User: The target is a CARD domain-containing protein from Percomorphaceae.

Target sequence: MEEKKLFSVRKEFINRVSTSVLKDLLDVLLQERVINSGEMEDIQAMPRTEKASALIDMVLRKGQLACKILIDAFCKQDPFLSEWLQLKTQR

Starting minibinder: SSNFSPRAKRVIAKIRRLTGEPEPDPRELRELVEEAKGARDFSDDELFELGLALYDLIRAMMERGNPEATRLAAEAFAVLLRVQAELQRARQ

This is the structural model for those sequences.
């Protein structure tokens, strides 16, 4: 469910998420212990275009709860994009 | 996108072009907003892509930060909400 929902929006997330939202998402994922400090440092060292794909693909590999946490955080940080993408992936 | 109508392709391409312009003509932006309001006959896929194009335009205008760009972003946002409502209705 949450993994499928997140995967369905992968392309649009990577192409449109802002640098500031990425930073906020990483902070949430660390605070919620979805990622550890090493994973955070690895992603932060990447070029912006690679950060988004690395982040979403890492979360997709971590299972349903991790995906839910990212989706919820993204919905708070970019309400318009998340709302639009959720309409595409309507259950 | 290959199945998009010529009208939808033209409107979306115009939005994409204006998004990339450093100083888009406000008259042209207003005309674009009116064309987008007439997009009720667009397919679900066309409406989805129109919405993404409008989203990108709104962000570009907001990043400029001047009052005219902000006003045009607000007009484009109103259209985006109408497109969202049309897409929601089509999928119920």
């Amino acid at each position: 469910m949450e993994e499928k929902k997140l995967f369905s929006v992968r392309k649009e997330f990577i192409n449109r998420v802002s640098t500031s939202v990425l930073k906020d998402l990483l902070d949430v994922l660390l605070q919620e212990r979805v990622i550890n400090s090493g994973e955070m440092e690895d992603i932060q060292a990447m070029p912006r275009t690679e950060k988004a794909s690395a982040l979403i693909d890492m979360v997709l590999r971590k299972g349903q709860l991790a995906c839910k946490i990212l989706i919820d955080a993204f919905c708070k940080q970019d309400p318009f994009l998340s709302e639009w993408l959720q309409l595409k992936t309507q259950r | 996108s290959s199945n998009f109508s010529p009208r939808a392709k033209r409107v979306i391409a115009k939005i994409r072009r204006l998004t990339g312009e450093p100083e888009p003509d406000p008259r042209e932006l207003r005309e674009l907003v009116e064309e987008a309001k007439g997009a009720r006959d667009f397919s679900d896929d066309e409406l989805f892509e129109l919405g993404l194009a409008l989203y990108d335009l709104i962000r570009a205008m907001m990043e400029r930060g001047n009052p005219e760009a902000t006003r045009l972003a607000a007009e484009a946002f109103a259209v985006l909400l109408r497109v969202q409502a049309e897409l929601q209705r089509a999928r119920q």

Reply: All structures and binding effects here are model predictions, so experiments might show otherwise.

User: Binder Phe48 rests against target Trp84 and Lys88, and its backbone hydrogen-bonds to Trp84. Evaluate Phe48Lys: better binder, worse, or equivalent?

Reply: Far worse, by prediction, with no reliable pose. Charged lysine probably replaces the ring's nonpolar packing poorly. The starting design remains the current lead.

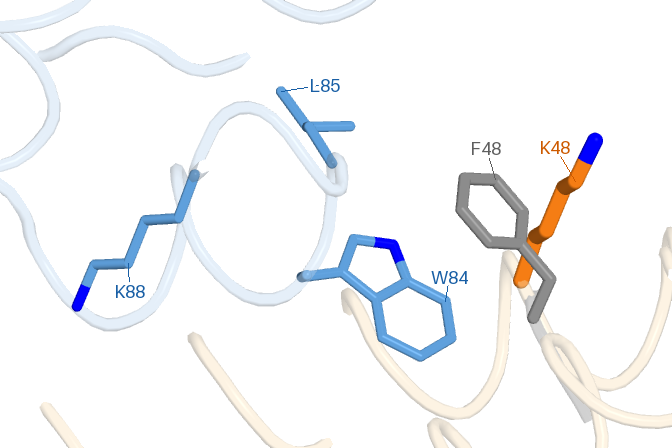
Phe48Lys, with the old side chain gray, the new one orange, and target Trp84, Leu85 and Lys88 blue. In every panel, a dashed line is a polar contact in that particular model; the text follows the consensus of the predictions, so the two can differ.

User: Binder Leu47 only grazes target Trp84. Does Leu47Trp make a better or a worse binder?

Reply: A worse one is predicted. The mutant cannot be placed confidently, perhaps because tryptophan is too bulky here.

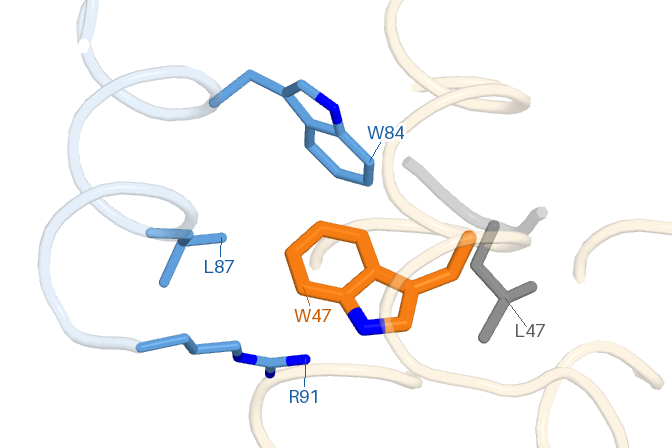
Leu47Trp with target Trp84, Leu87 and Arg91.

User: Binder Leu52, Val83 and Gln84 all touch target Trp84, and Leu52 also meets target Arg16. Do Leu52Phe, Val83Ile and Gln84Arg together gain affinity?

Reply: Yes, predicted affinity improves, making this the current lead. In a shifted pose, Phe52 spans target Glu12, Arg16, Leu81, Trp84 and Leu85. Arg84 hydrogen-bonds to the target backbone at Glu83 and Trp84, while Ile83 has no lasting contact. Binder Ile58 and Ala74 reach target Phe80, but binder Phe48 loses its contacts. Broader packing and the new bonds may help, though no substitution can take sole credit.

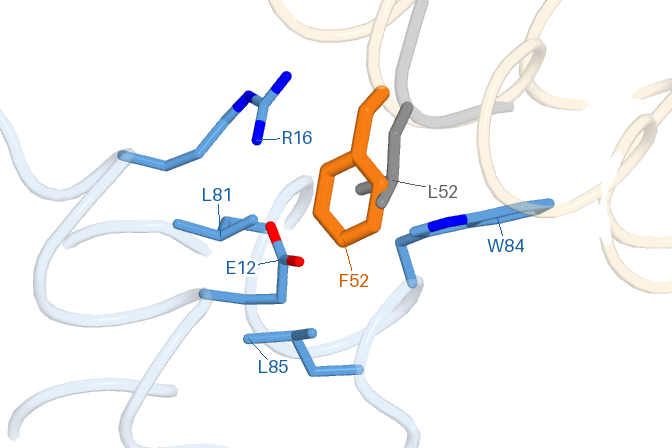
Leu52Phe with target Glu12, Arg16, Leu81, Trp84 and Leu85.

User: With binder Phe52 covering that patch, evaluate Phe52Leu: better, worse, or equivalent?

Reply: Worse, as modelled. Leucine touches only target Trp84, and the pose shifts. Binder Phe48 regains its hydrogen bond, but binder Tyr55 and Ile58 lose packing. The larger ring apparently seats this version better, and it stays.

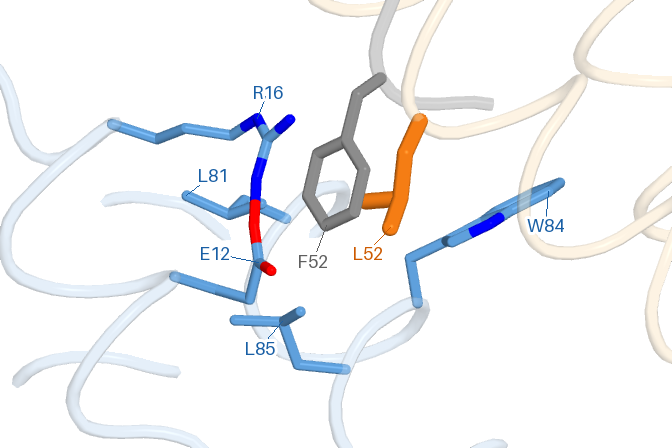
Phe52Leu with target Glu12, Arg16, Leu81, Trp84 and Leu85.

User: Binder Leu54 has no consistent target contact. Does Leu54Val make the binder better or worse?

Reply: Better, by prediction, and it becomes the current lead. Valine also stays off the target, but binder Leu47 and Phe48 now press against target Trp84, and Phe48 recovers its backbone hydrogen bond. A smaller side chain may let helix 3 settle differently.

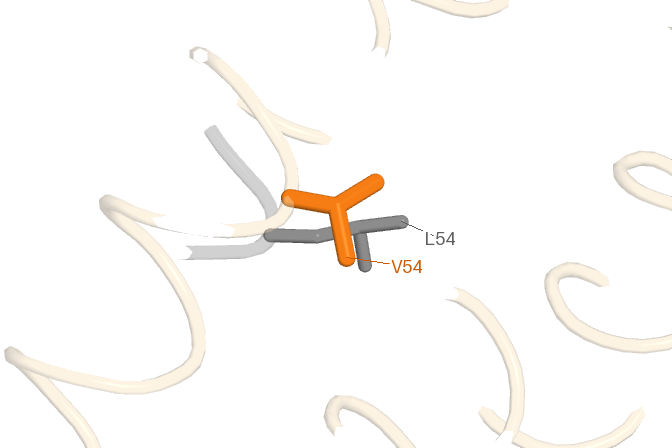
Leu54Val, with no target residue near enough to draw.

User: Binder Tyr55 lies against target Arg16, Asp78, Phe80 and Leu81, hydrogen-bonding to Asp78. Is Tyr55His a gain-of-affinity substitution?

Reply: No, predicted affinity falls sharply. Histidine keeps the hydrogen bond but packs only against target Phe80 and Leu81. This suggests that tyrosine's larger surface matters beyond its ability to bond.

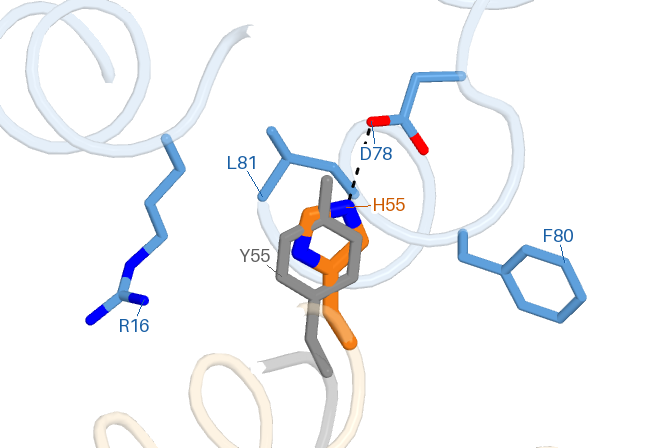
Tyr55His with target Arg16, Asp78, Phe80 and Leu81.

User: In the current lead, Phe52 still spans target Glu12, Arg16, Leu81, Trp84 and Leu85. Evaluate Phe52Leu here: better, worse, or equivalent?

Reply: Better, as computed, so this is now the current lead. Leu52 touches target Arg16 and Trp84, while binder Phe48 takes over Glu12 and Leu85. The same substitution hurt before Leu54Val, so Val54 plausibly positions Phe48 to cover the vacated surface.

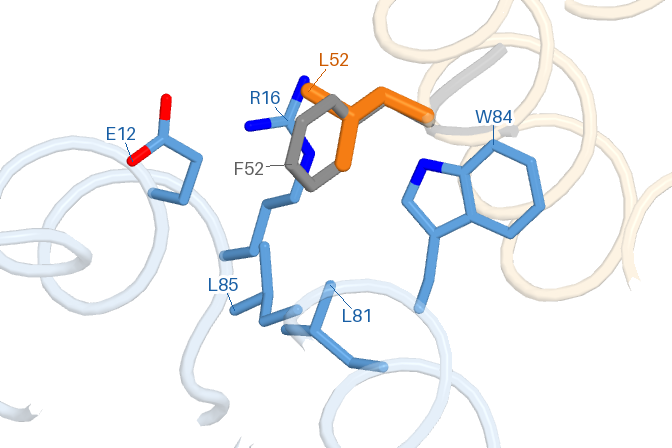
Phe52Leu with target Glu12, Arg16, Leu81, Trp84 and Leu85.

User: Binder Phe48 now covers target Glu12, Trp84 and Leu85, binder Arg84 bonds to Trp84's backbone, and Asn66 sits in a binder loop off the interface. Do Phe48Asp, Asn66Gln and Arg84Gln make a better or a worse binder?

Reply: A worse one is expected. Gln84 keeps the backbone bond and Gln66 stays uninvolved, but Asp48 hardly reaches Trp84. Lost aromatic packing is a likely contributor, though it is not isolated here.

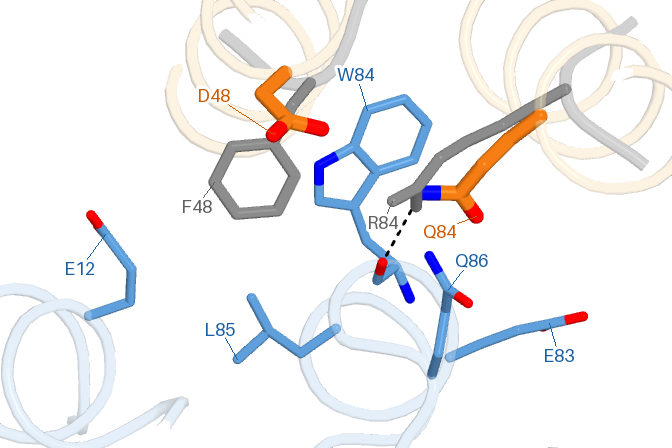
Arg84Gln and Phe48Asp with target Glu12, Glu83, Trp84, Leu85 and Gln86.

User: Binder Leu47, Phe48 and Leu52 all lean on target Trp84. Do Leu47Glu, Phe48Ser and Leu52Tyr raise affinity?

Reply: No, they reduce predicted affinity. Glu47 still touches Trp84, and Tyr52 covers target Glu12, Arg16, Trp84 and Leu85, but Ser48 merely brushes Trp84. Tyrosine apparently cannot offset making two nonpolar neighbours polar.

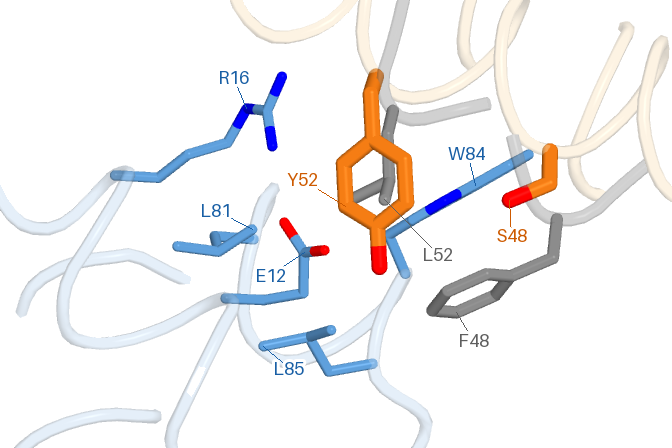
Leu52Tyr and Phe48Ser with target Glu12, Arg16, Leu81, Trp84 and Leu85.

User: Binder Leu52 touches target Arg16 and Trp84, binder Asp56 forms a salt bridge with that arginine, and binder Leu81 meets target Glu83 and Trp84. Evaluate Leu52Tyr, Asp56Ile and Leu81Tyr: better, worse, or equivalent?

Reply: Far worse, by prediction. The binder shifts, putting Tyr52 on target Phe80 and Tyr81 on target Gln86, while Ile56 has no stable partner. Removing that salt bridge and adding two bulky rings may together spoil the fit.

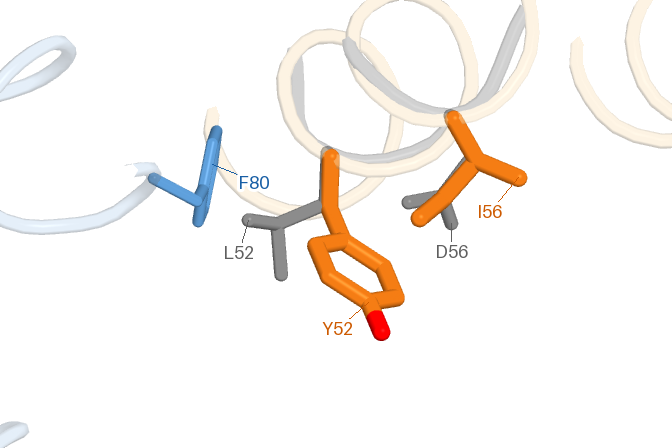
Leu52Tyr and Asp56Ile with target Phe80, the old binder overlaid on the new pose.

User: Binder Leu72, in helix 4, makes no regular target contact. Does Leu72Ile leave the binder better or worse?

Reply: Neither; predicted binding stays comparable, and the current lead keeps Leu72. Isoleucine is also off the interface, where so conservative a swap probably matters little.

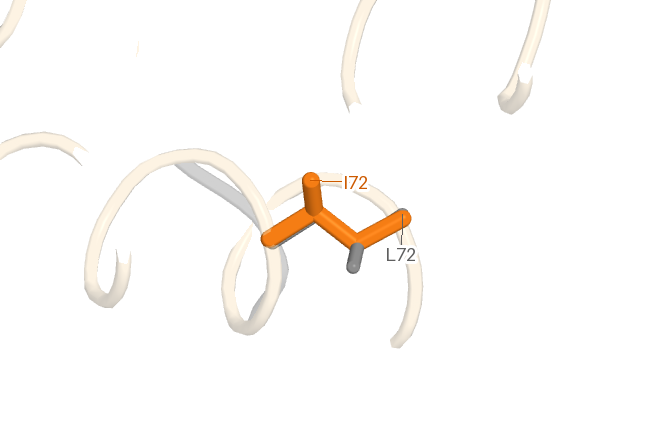
Leu72Ile, with no target residue near enough to draw.

User: Binder Tyr55 bonds to target Asp78, while binder Leu81 and Arg84 contact target Trp84. Do Tyr55Glu, Leu81Ile and Arg84Glu gain affinity?

Reply: No, modelled affinity drops greatly, and no dependable pose emerges. Besides the loss of the tyrosine ring, two new negative charges near target Asp78 and Glu83 could be responsible.

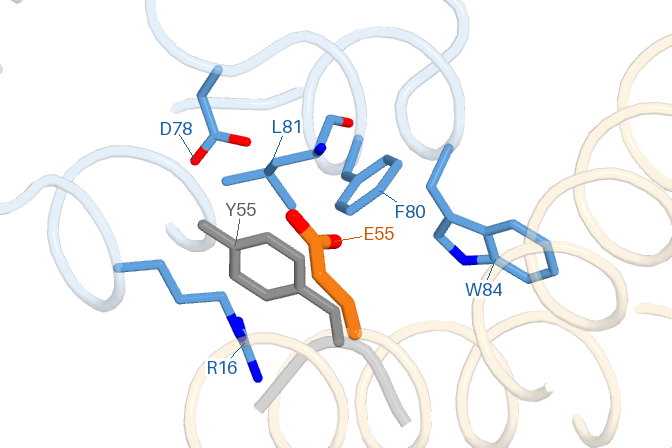
Tyr55Glu overlaid on the earlier pose, with target Arg16, Asp78, Phe80, Leu81 and Trp84.

User: Binder Phe48 lies across target Glu12, Trp84 and Leu85. Evaluate Phe48Ala: better, worse, or equivalent?

Reply: Worse, as modelled. Alanine retains the backbone hydrogen bond to Trp84 but none of the packing, which suggests the ring itself contributes.

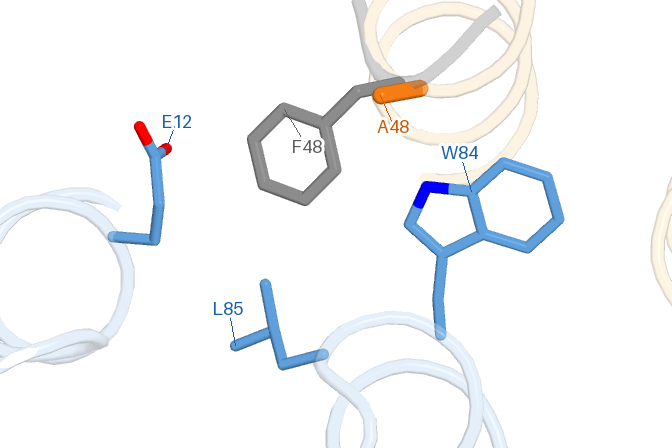
Phe48Ala with target Glu12, Trp84 and Leu85.

User: Binder Leu81 sits against target Glu83 and Trp84. Does Leu81Ser give a better or a worse binder?

Reply: A worse one is predicted. Serine scarcely reaches either residue, and is probably too short and polar to cover the tryptophan.

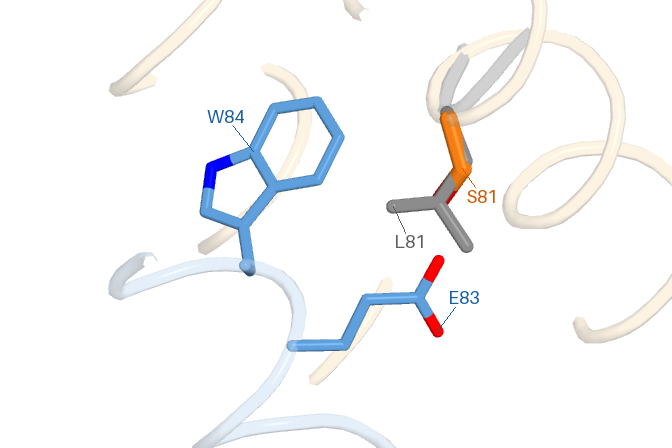
Leu81Ser with target Glu83 and Trp84.

User: Binder Phe48 and Arg84 hold target Trp84, and binder Asp56 pairs with target Arg16. Do Phe48Met, Asp56Trp and Arg84Gln increase affinity?

Reply: No, computed affinity falls steeply, and the pose is uncertain. Giving up the Phe48 ring, the Asp56 charge and Arg84 could each contribute.

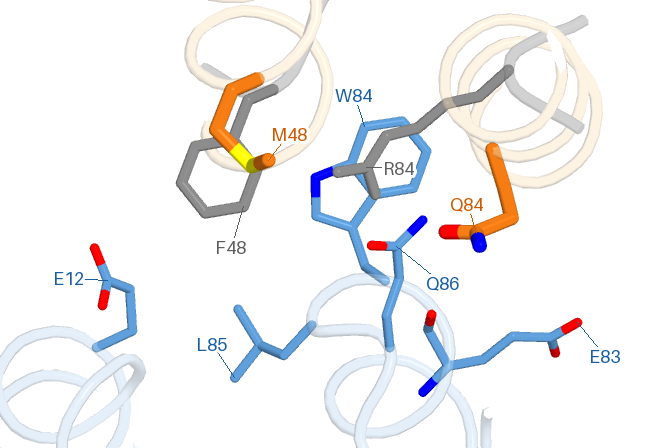
Phe48Met and Arg84Gln overlaid on the earlier pose, with target Glu12, Glu83, Trp84, Leu85 and Gln86.

User: Binder Thr19 and Glu35, in helices 1 and 2, lack stable target contacts, while Leu52 touches target Arg16 and Trp84. Evaluate Thr19Ile, Glu35Leu and Leu52Phe: better, worse, or equivalent?

Reply: Worse, by prediction. Phe52 takes target Glu12 and Leu85 back from binder Phe48. The two rings may compete for one patch, although the other substitutions could also matter.

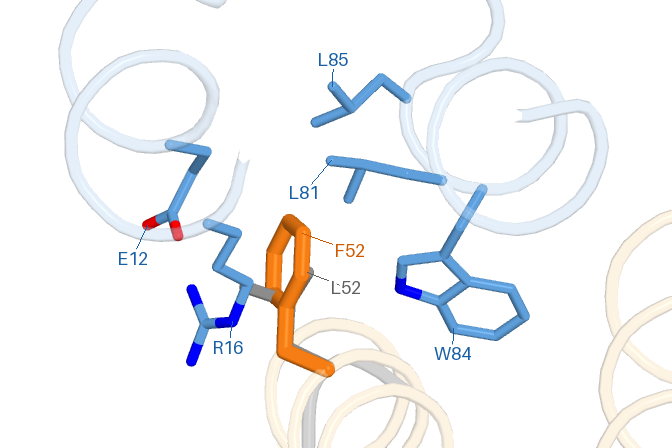
Leu52Phe with target Glu12, Arg16, Leu81, Trp84 and Leu85.

User: Binder Arg84 rests on target Trp84 and hydrogen-bonds to its backbone. Is Arg84Gln alone a gain-of-affinity substitution?

Reply: No, predicted affinity is much lower, with no trustworthy pose. Arginine's reach and charge may suit the backbone carbonyls near this target helix's end. Yet glutamine kept that bond alongside Phe48Asp and Asn66Gln, so the contacts do not explain the size of the loss.

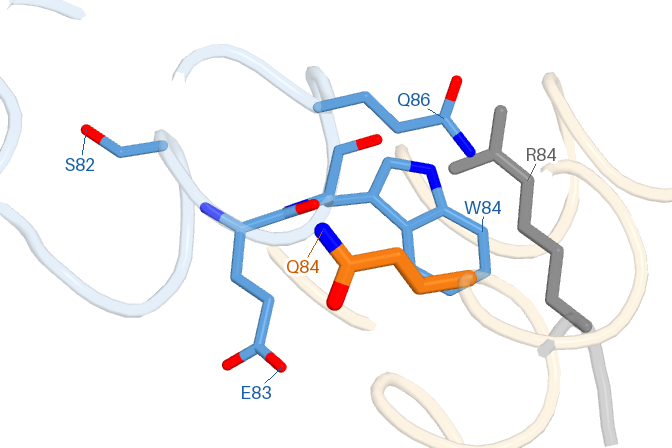
Arg84Gln overlaid on the earlier pose, with target Ser82, Glu83, Trp84 and Gln86.

User: Which design comes out best overall?

Reply: The mutant carrying Leu54Val, Val83Ile and Gln84Arg, with position 52 back at leucine. It is predicted to bind far better than the start, through a confidently modelled interface.

Final sequence: SSNFSPRAKRVIAKIRRLTGEPEPDPRELRELVEEAKGARDFSDDELFELGLAVYDLIRAMMERGNPEATRLAAEAFAVLLRIRAELQRARQ

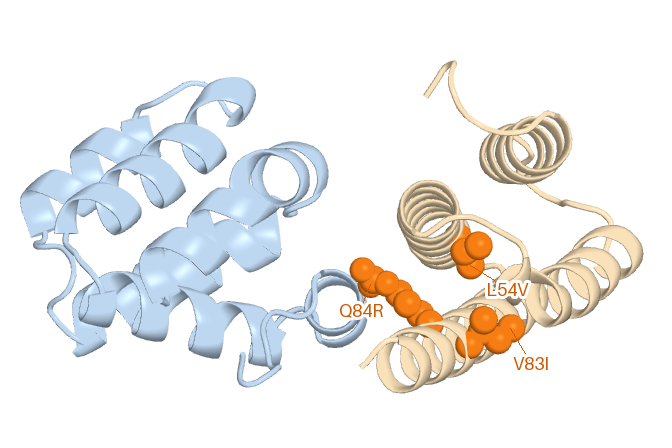
The final complex, with the target pale blue, the binder pale orange, and side chains that differ from the start as orange spheres.

User: What does this target want from a binder?

Reply: The predictions favor surrounding target Trp84 with nonpolar side chains from binder helices 3 and 4: Leu47, Phe48, Leu52, Phe77, Leu80 and Leu81. They also favor Arg84 bonding to the target backbone, and Tyr55 bonding to target Asp78 while packing against target Arg16, Phe80 and Leu81. Binder Asp56 appears suited to target Arg16, though it is never changed alone. Off the interface, valine is preferred at binder position 54, and with it leucine beats phenylalanine at 52.

On the binder, they disfavor small or charged residues at 48, tryptophan at 47, histidine at 55, serine at 81 and glutamine at 84. Glutamates at 55 and 84 also look unfavorable, although that evidence comes from one combined mutant.